# Side-chain changes in a minibinder against a ChlI/MoxR AAA lid domain

The target was a ChlI/MoxR AAA lid domain-containing protein.

Target sequence: MAAVHLEEKVLDYVVELGFATREPTAYGMEDLEDLIEFGTSPRATIFLARTSRARAYVQGRDFVMPDDVKAMAPLVLRHRLRTTYEADARGIDADEIMRRVLAAVPAP

Starting binder sequence: MSPEEALAEAKQILADAMSSVAEFGAIMSDSPEDLEKYDNLLDHLEESIDAYEEAVRNARADRARKANQ

All structures and outcomes below were computed predictions, and none was measured in an experiment.

## The surface around target Tyr57 and Arg50

The first candidate, K11Q+Y38H, changed one residue in each binder helix. The starting design could not be placed reliably on the target, so Lys11 and Tyr38 had no assignable contacts. The outcome was a predicted gain in binding, and the candidate became the running best. Gln11 lay against target Tyr57 and hydrogen-bonded to it, while His38 touched target Leu75 and His79 and hydrogen-bonded to the Leu75 backbone. These bonds may have anchored the helices, although neither change could be credited alone.

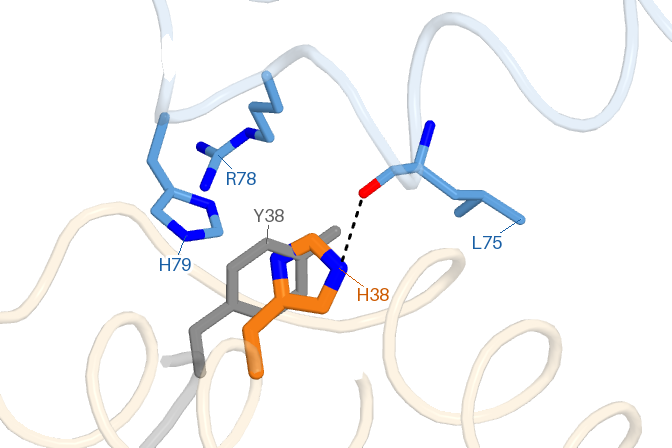
Y38H beside target Leu75, Arg78 and His79, with the old side chain in gray, the new one in orange and target residues in blue. Each close-up shows one of several predicted models, with close polar atoms joined by dashes; only those that persist from model to model count as bonds in the text.

Y52Q replaced a ring in the binder's second helix that rested on target Tyr57. When it was introduced into the running best, predicted binding was greatly weakened. No reliable complex emerged, probably because a polar amide could not replace the ring's nonpolar surface.

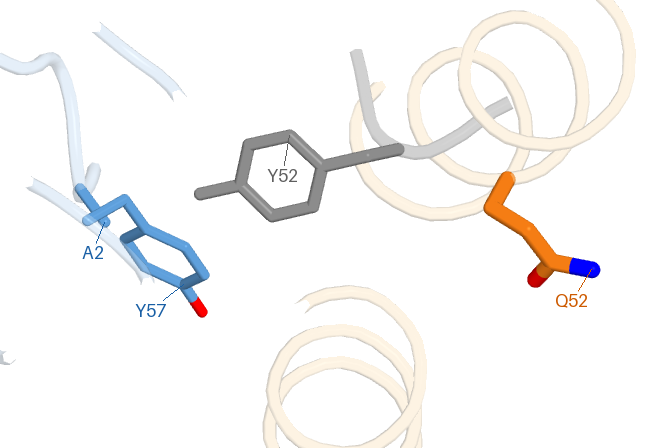
Y52Q overlaid on the earlier design's pose, with target Ala2 and Tyr57.

Y52L+E53D replaced the same tyrosine and shortened binder Glu53, which formed a salt bridge with target Arg50. Predicted affinity was higher than that of the running best, and both changes were kept. Leu52 nestled against target Met1 and Tyr57, while Asp53 touched Met1 and hydrogen-bonded to its backbone. Leucine plausibly preserved the hydrophobic contact that glutamine could not, and together the pair engaged the start of the target chain.

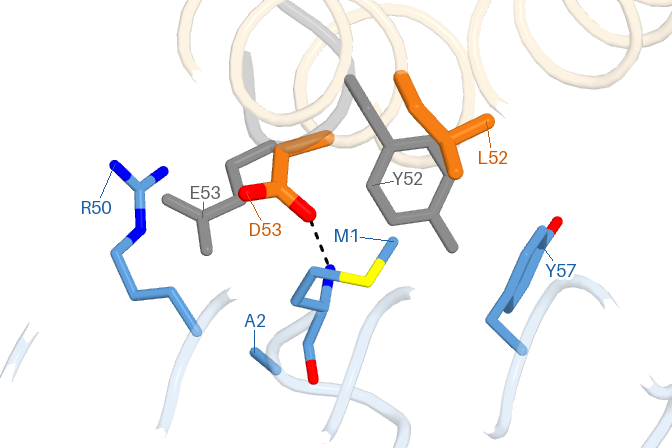
Y52L+E53D with target Met1, Ala2, Arg50 and Tyr57.

M28Y+D50E altered Met28, a binder loop residue lying against target Arg78, and Asp50, which paired with target Arg50. The result was a large predicted loss of binding, with no dependable placement of the binder. Either the stiff ring or the longer acid may have fitted poorly against its arginine.

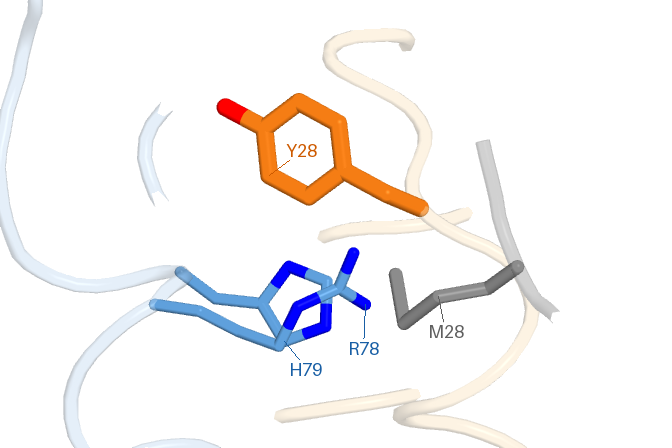
M28Y near target Arg78 and His79.

I49Q changed a binder isoleucine that sat against target Arg50, Thr51 and Ala54. With this change, modelled binding was much weaker and the binding mode became uncertain. A branched hydrocarbon probably suited this patch because, unlike an amide, it needs no hydrogen-bond partners when shielded from water.

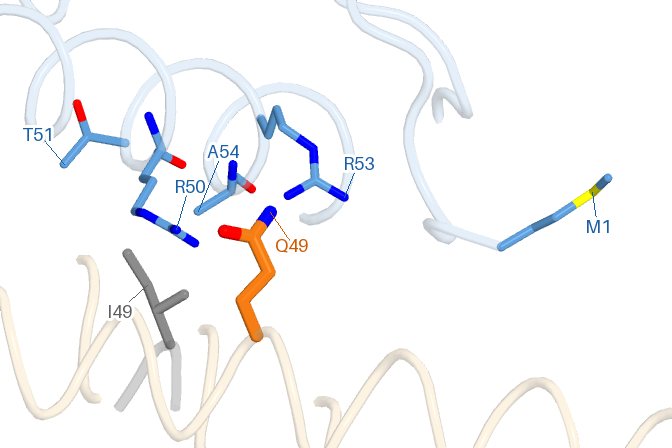
I49Q among target Met1, Arg50, Thr51, Arg53 and Ala54.

E46W+V56Y placed two aromatic residues in the second helix. Binder Glu46 had touched target Phe47 and formed a salt bridge with Arg50, whereas Val56 had no consistent target contact. Computed affinity was far lower, and the complex was poorly defined. Losing the salt bridge was a plausible cause, though added bulk at either site could have contributed.

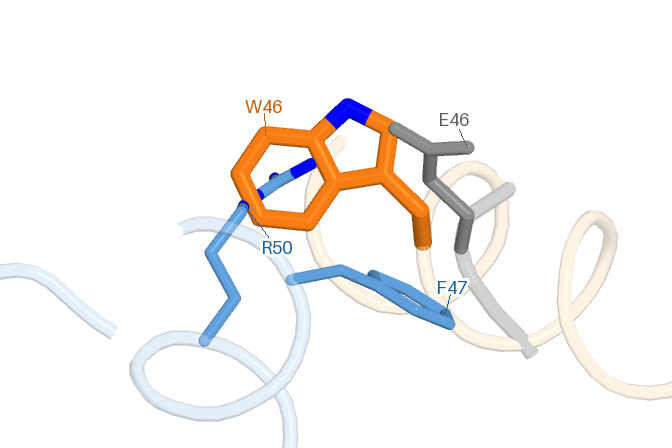
E46W superimposed on the earlier design's pose, with target Phe47 and Arg50.

L35R+E46K put positive charges in place of that same glutamate and of binder Leu35, which only grazed target His79. The outcome was a large loss of predicted binding, without a reliable docked structure. Repulsion from the target's arginines was a likely reason, particularly with lysine replacing a partner of Arg50, but the changes were not tested separately.

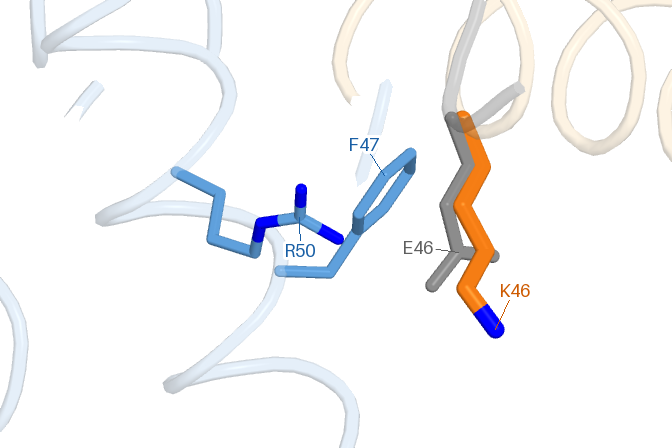
E46K beside target Phe47 and Arg50.

## The second helix, from target His79 to Met1

D39G removed a binder side chain that touched target His79 and hydrogen-bonded to it. When it was introduced, predicted binding improved, and the change was carried forward. Gly39 made only marginal contact with target His79, but binder His38 regained its packing against that residue. Removing the aspartate may have let the two histidines settle together, outweighing the lost hydrogen bond.

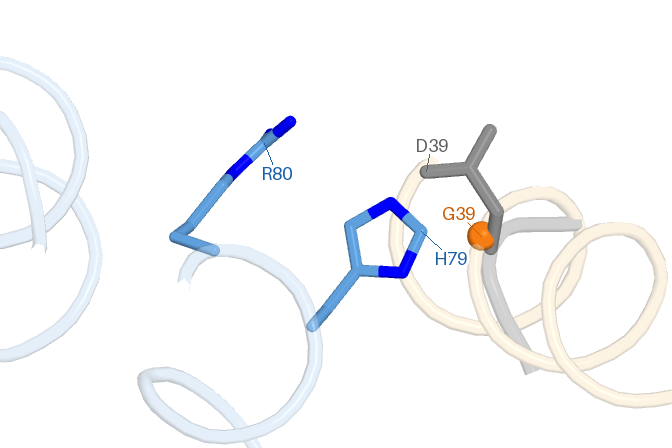
D39G near target His79 and Arg80.

D50A removed the binder carboxylate at position 50, a salt-bridge partner of target Arg50. Predicted affinity was lower than that of the running best. Ala50 made no persistent contact, and binder Asp53 also lost the salt bridge it had by then formed with Arg50. The neighboring acids therefore seemed to hold this arginine jointly.

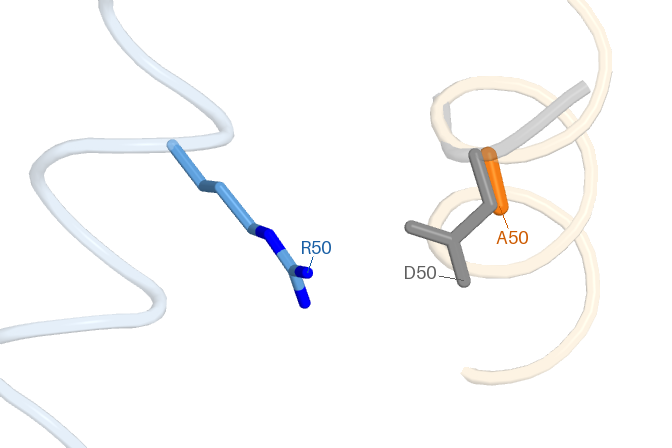
D50A with target Arg50.

L52Y restored the original tyrosine in place of the binder leucine lying against target Met1 and Tyr57. The result was a predicted loss of binding. Tyr52 kept both contacts and added a hydrogen bond to Tyr57, but binder Leu14 left target Ala54 and Val58 for Tyr57. The larger ring apparently disturbed nearby packing, at a cost the new bond did not repay. This reversal also showed that leucine was favored with Asp53 held constant.

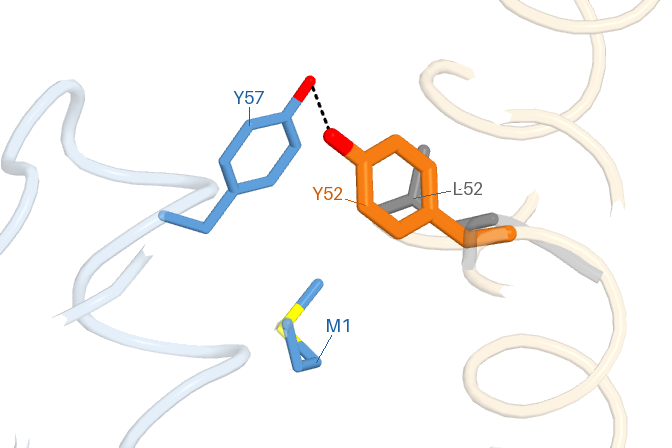
L52Y beside target Met1 and Tyr57.

## The surface around target Ala54 and Leu75

L14Y+G25W enlarged two residues of the binder's first helix. Leu14 had rested on target Ala54 and Val58, and Gly25 had brushed target Leu75 and Arg78. With both changes in place, computed binding was sharply weakened, and the binder had no well-defined position. Either ring could have crowded a surface that the helix approached closely.

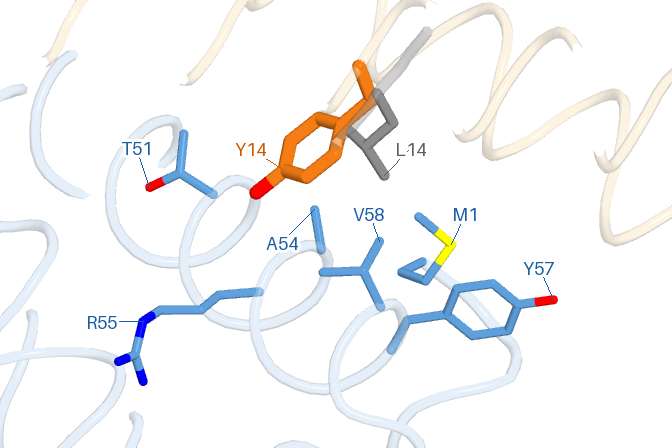
L14Y among target Met1, Thr51, Ala54, Arg55, Tyr57 and Val58.

H38N replaced the binder histidine that touched target Leu75 and His79 and hydrogen-bonded to the Leu75 backbone. Predicted affinity was far lower, and no trustworthy complex remained. Asparagine can also donate a hydrogen bond, so the reach and flat packing surface of histidine probably mattered as well.

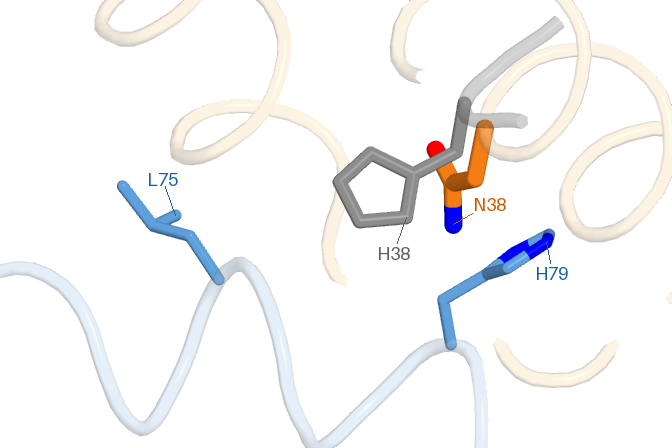
H38N overlaid on the earlier design's pose, with target Leu75 and His79.

S20A+A22E changed binder Ser20, which had no lasting target contact, and Ala22, which lightly touched target Leu75. The outcome was a gain in predicted binding, and both changes joined the running best. Glu22 formed a salt bridge with target Arg55 and leaned on Leu75, while Ala20 still lacked a steady partner. The new charge pair offered one explanation, but alanine may also have stabilized the helix.

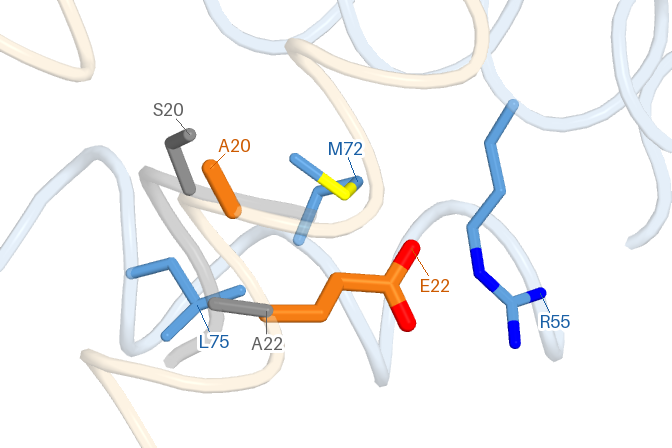
S20A+A22E with target Arg55, Met72 and Leu75.

H38F+L45S exchanged the binder histidine at target Leu75 and His79, together with Leu45, which lay against target Thr51. When the pair was introduced, modelled binding was severely weakened and the binder could not be docked with confidence. Phenylalanine cannot make the histidine's hydrogen bond, and serine lacks most of leucine's nonpolar surface, so either change might have been responsible.

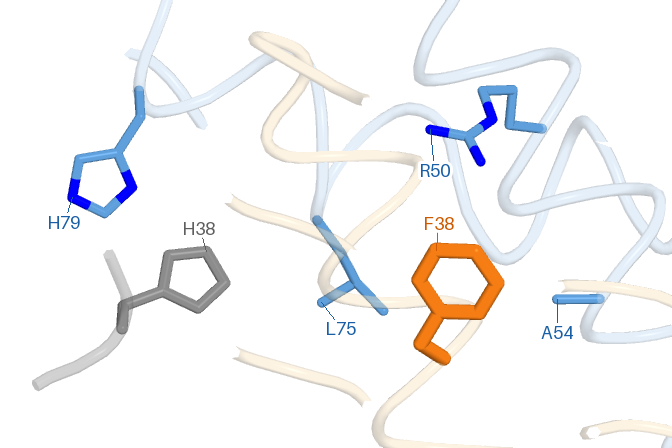
H38F superimposed on the earlier design's pose, with target Arg50, Ala54, Leu75 and His79.

V21M+L52T altered binder Val21, which touched target Leu75, and Leu52, which touched target Met1 and Tyr57. Expected affinity was much lower, with no clear binding mode. Methionine may have been too long for its site, or threonine too small and polar, which would agree with the earlier result for glutamine at position 52.

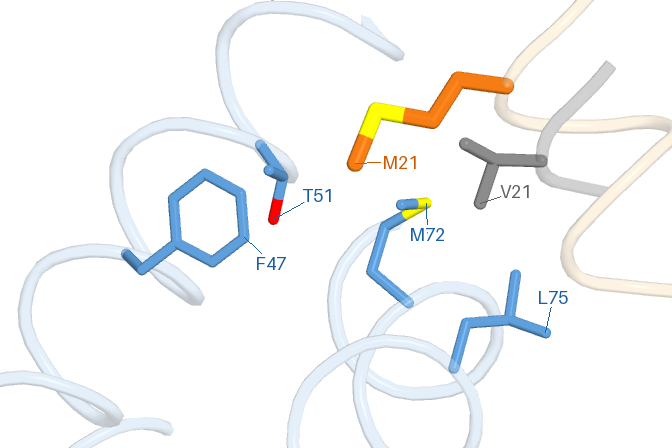
V21M overlaid on the earlier design's pose, with target Phe47, Thr51, Met72 and Leu75.

## The flanks at target Tyr57 and Arg78

Q11R+L35H replaced binder Gln11, which touched and hydrogen-bonded to target Tyr57, and Leu35, at the fringe of target His79. The result was a predicted loss of binding. Arg11 still lay against Tyr57 but made no hydrogen bond, His35 scarcely reached His79, and binder His38 gained a contact with target Arg78. The missing bond, or extra positive charge near a basic surface, may have accounted for the decline.

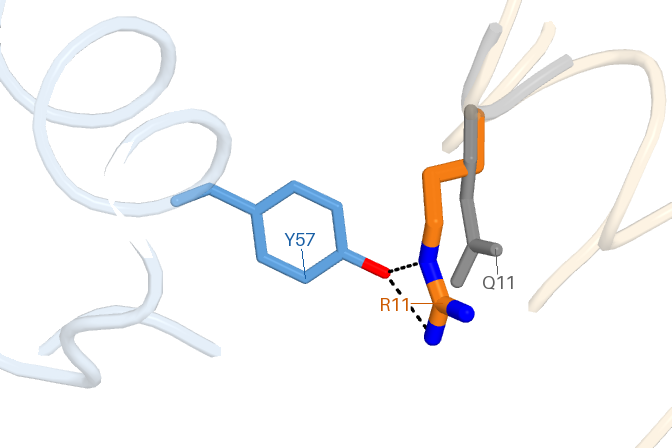
Q11R beside target Tyr57.

D30E+L45I made two conservative changes. Asp30, in the binder loop, had formed a salt bridge with target Arg78 while sitting near the like-charged target Asp93, and Leu45 had contacted target Thr51. With these changes, predicted binding was greatly weakened, and no reliable arrangement was found. A longer acid might have come closer to Asp93, or the branching of isoleucine might have spoiled the fit, but no contacts were available to decide.

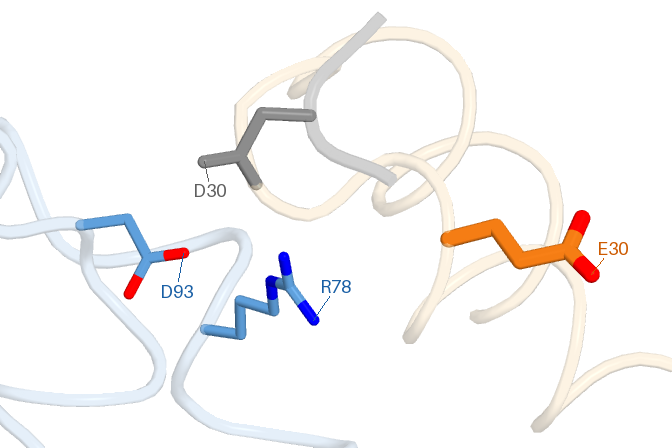
D30E superimposed on the earlier design's pose, with target Arg78 and Asp93.

L35E put an acid in place of the binder leucine that skimmed target His79. Predicted affinity was higher than that of the running best, and the change was kept. Glu35 formed a salt bridge with target Arg78, although binder Glu22 lost its contact with target Leu75. Charge complementarity was the likely reason, consistent with the poorer results of the paired changes that had put arginine or histidine here.

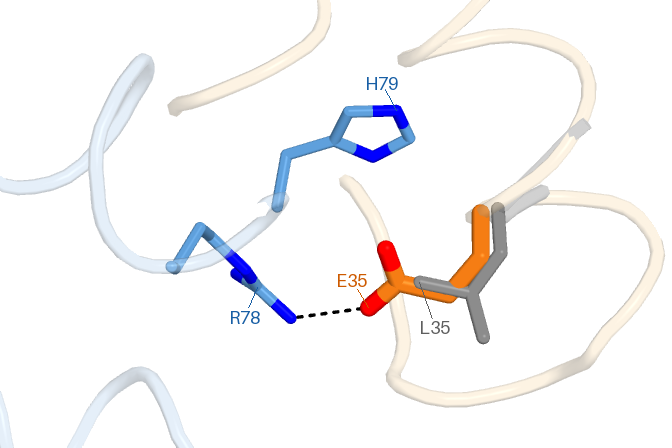
L35E near target Arg78 and His79.

## The interface as a whole

The L35E candidate was the best design overall. It carried K11Q+S20A+A22E+L35E+Y38H+D39G+Y52L+E53D, had a confidently modelled interface, and was predicted to bind far better than the starting design.

Final binder sequence: MSPEEALAEAQQILADAMSAVEEFGAIMSDSPEDEEKHGNLLDHLEESIDALDEAVRNARADRARKANQ

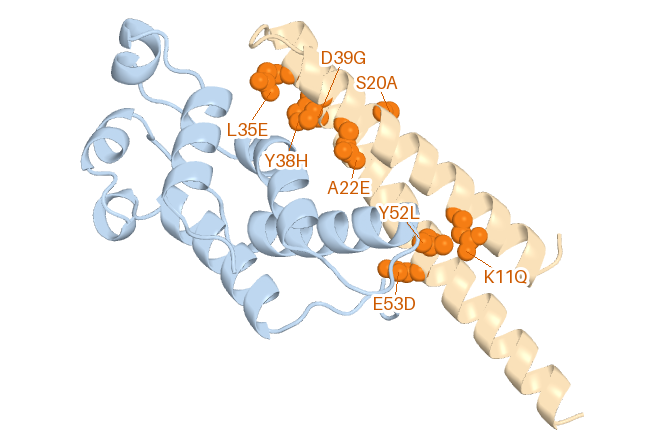
The final complex, with the target in pale blue, the binder in pale orange and side chains that differ from the start as orange spheres.

The predictions favored a core of moderately sized hydrophobic side chains. Binder Leu14, Ala15, Met18, Leu45, Ile49 and Leu52 covered the target helix from Arg50 to Val58, while Val21 met target Leu75 and Leu42 met target Phe47 and His79. Single changes supported isoleucine at 49 and leucine at 52. The other positions were varied only in pairs or not at all.

Around this core, the predictions favored acids facing the target's arginines: binder Glu46, Asp50 and Asp53 at Arg50, Glu22 at Arg55, and Asp30 and Glu35 at Arg78. They also favored side chains that both packed and hydrogen-bonded, namely His38 at target Leu75 and, less certainly, Gln11 at target Tyr57. Glycine was preferred to aspartate at binder position 39.

On the same computed evidence, the changes to avoid were polar residues in the core, replacement of binder His38, and removal of acids facing target Arg50. Candidates that added positive charge or large aromatic rings also fared worse, although most combined two changes. An extra hydrogen bond did not appear worth having where it came at the expense of neighboring packing.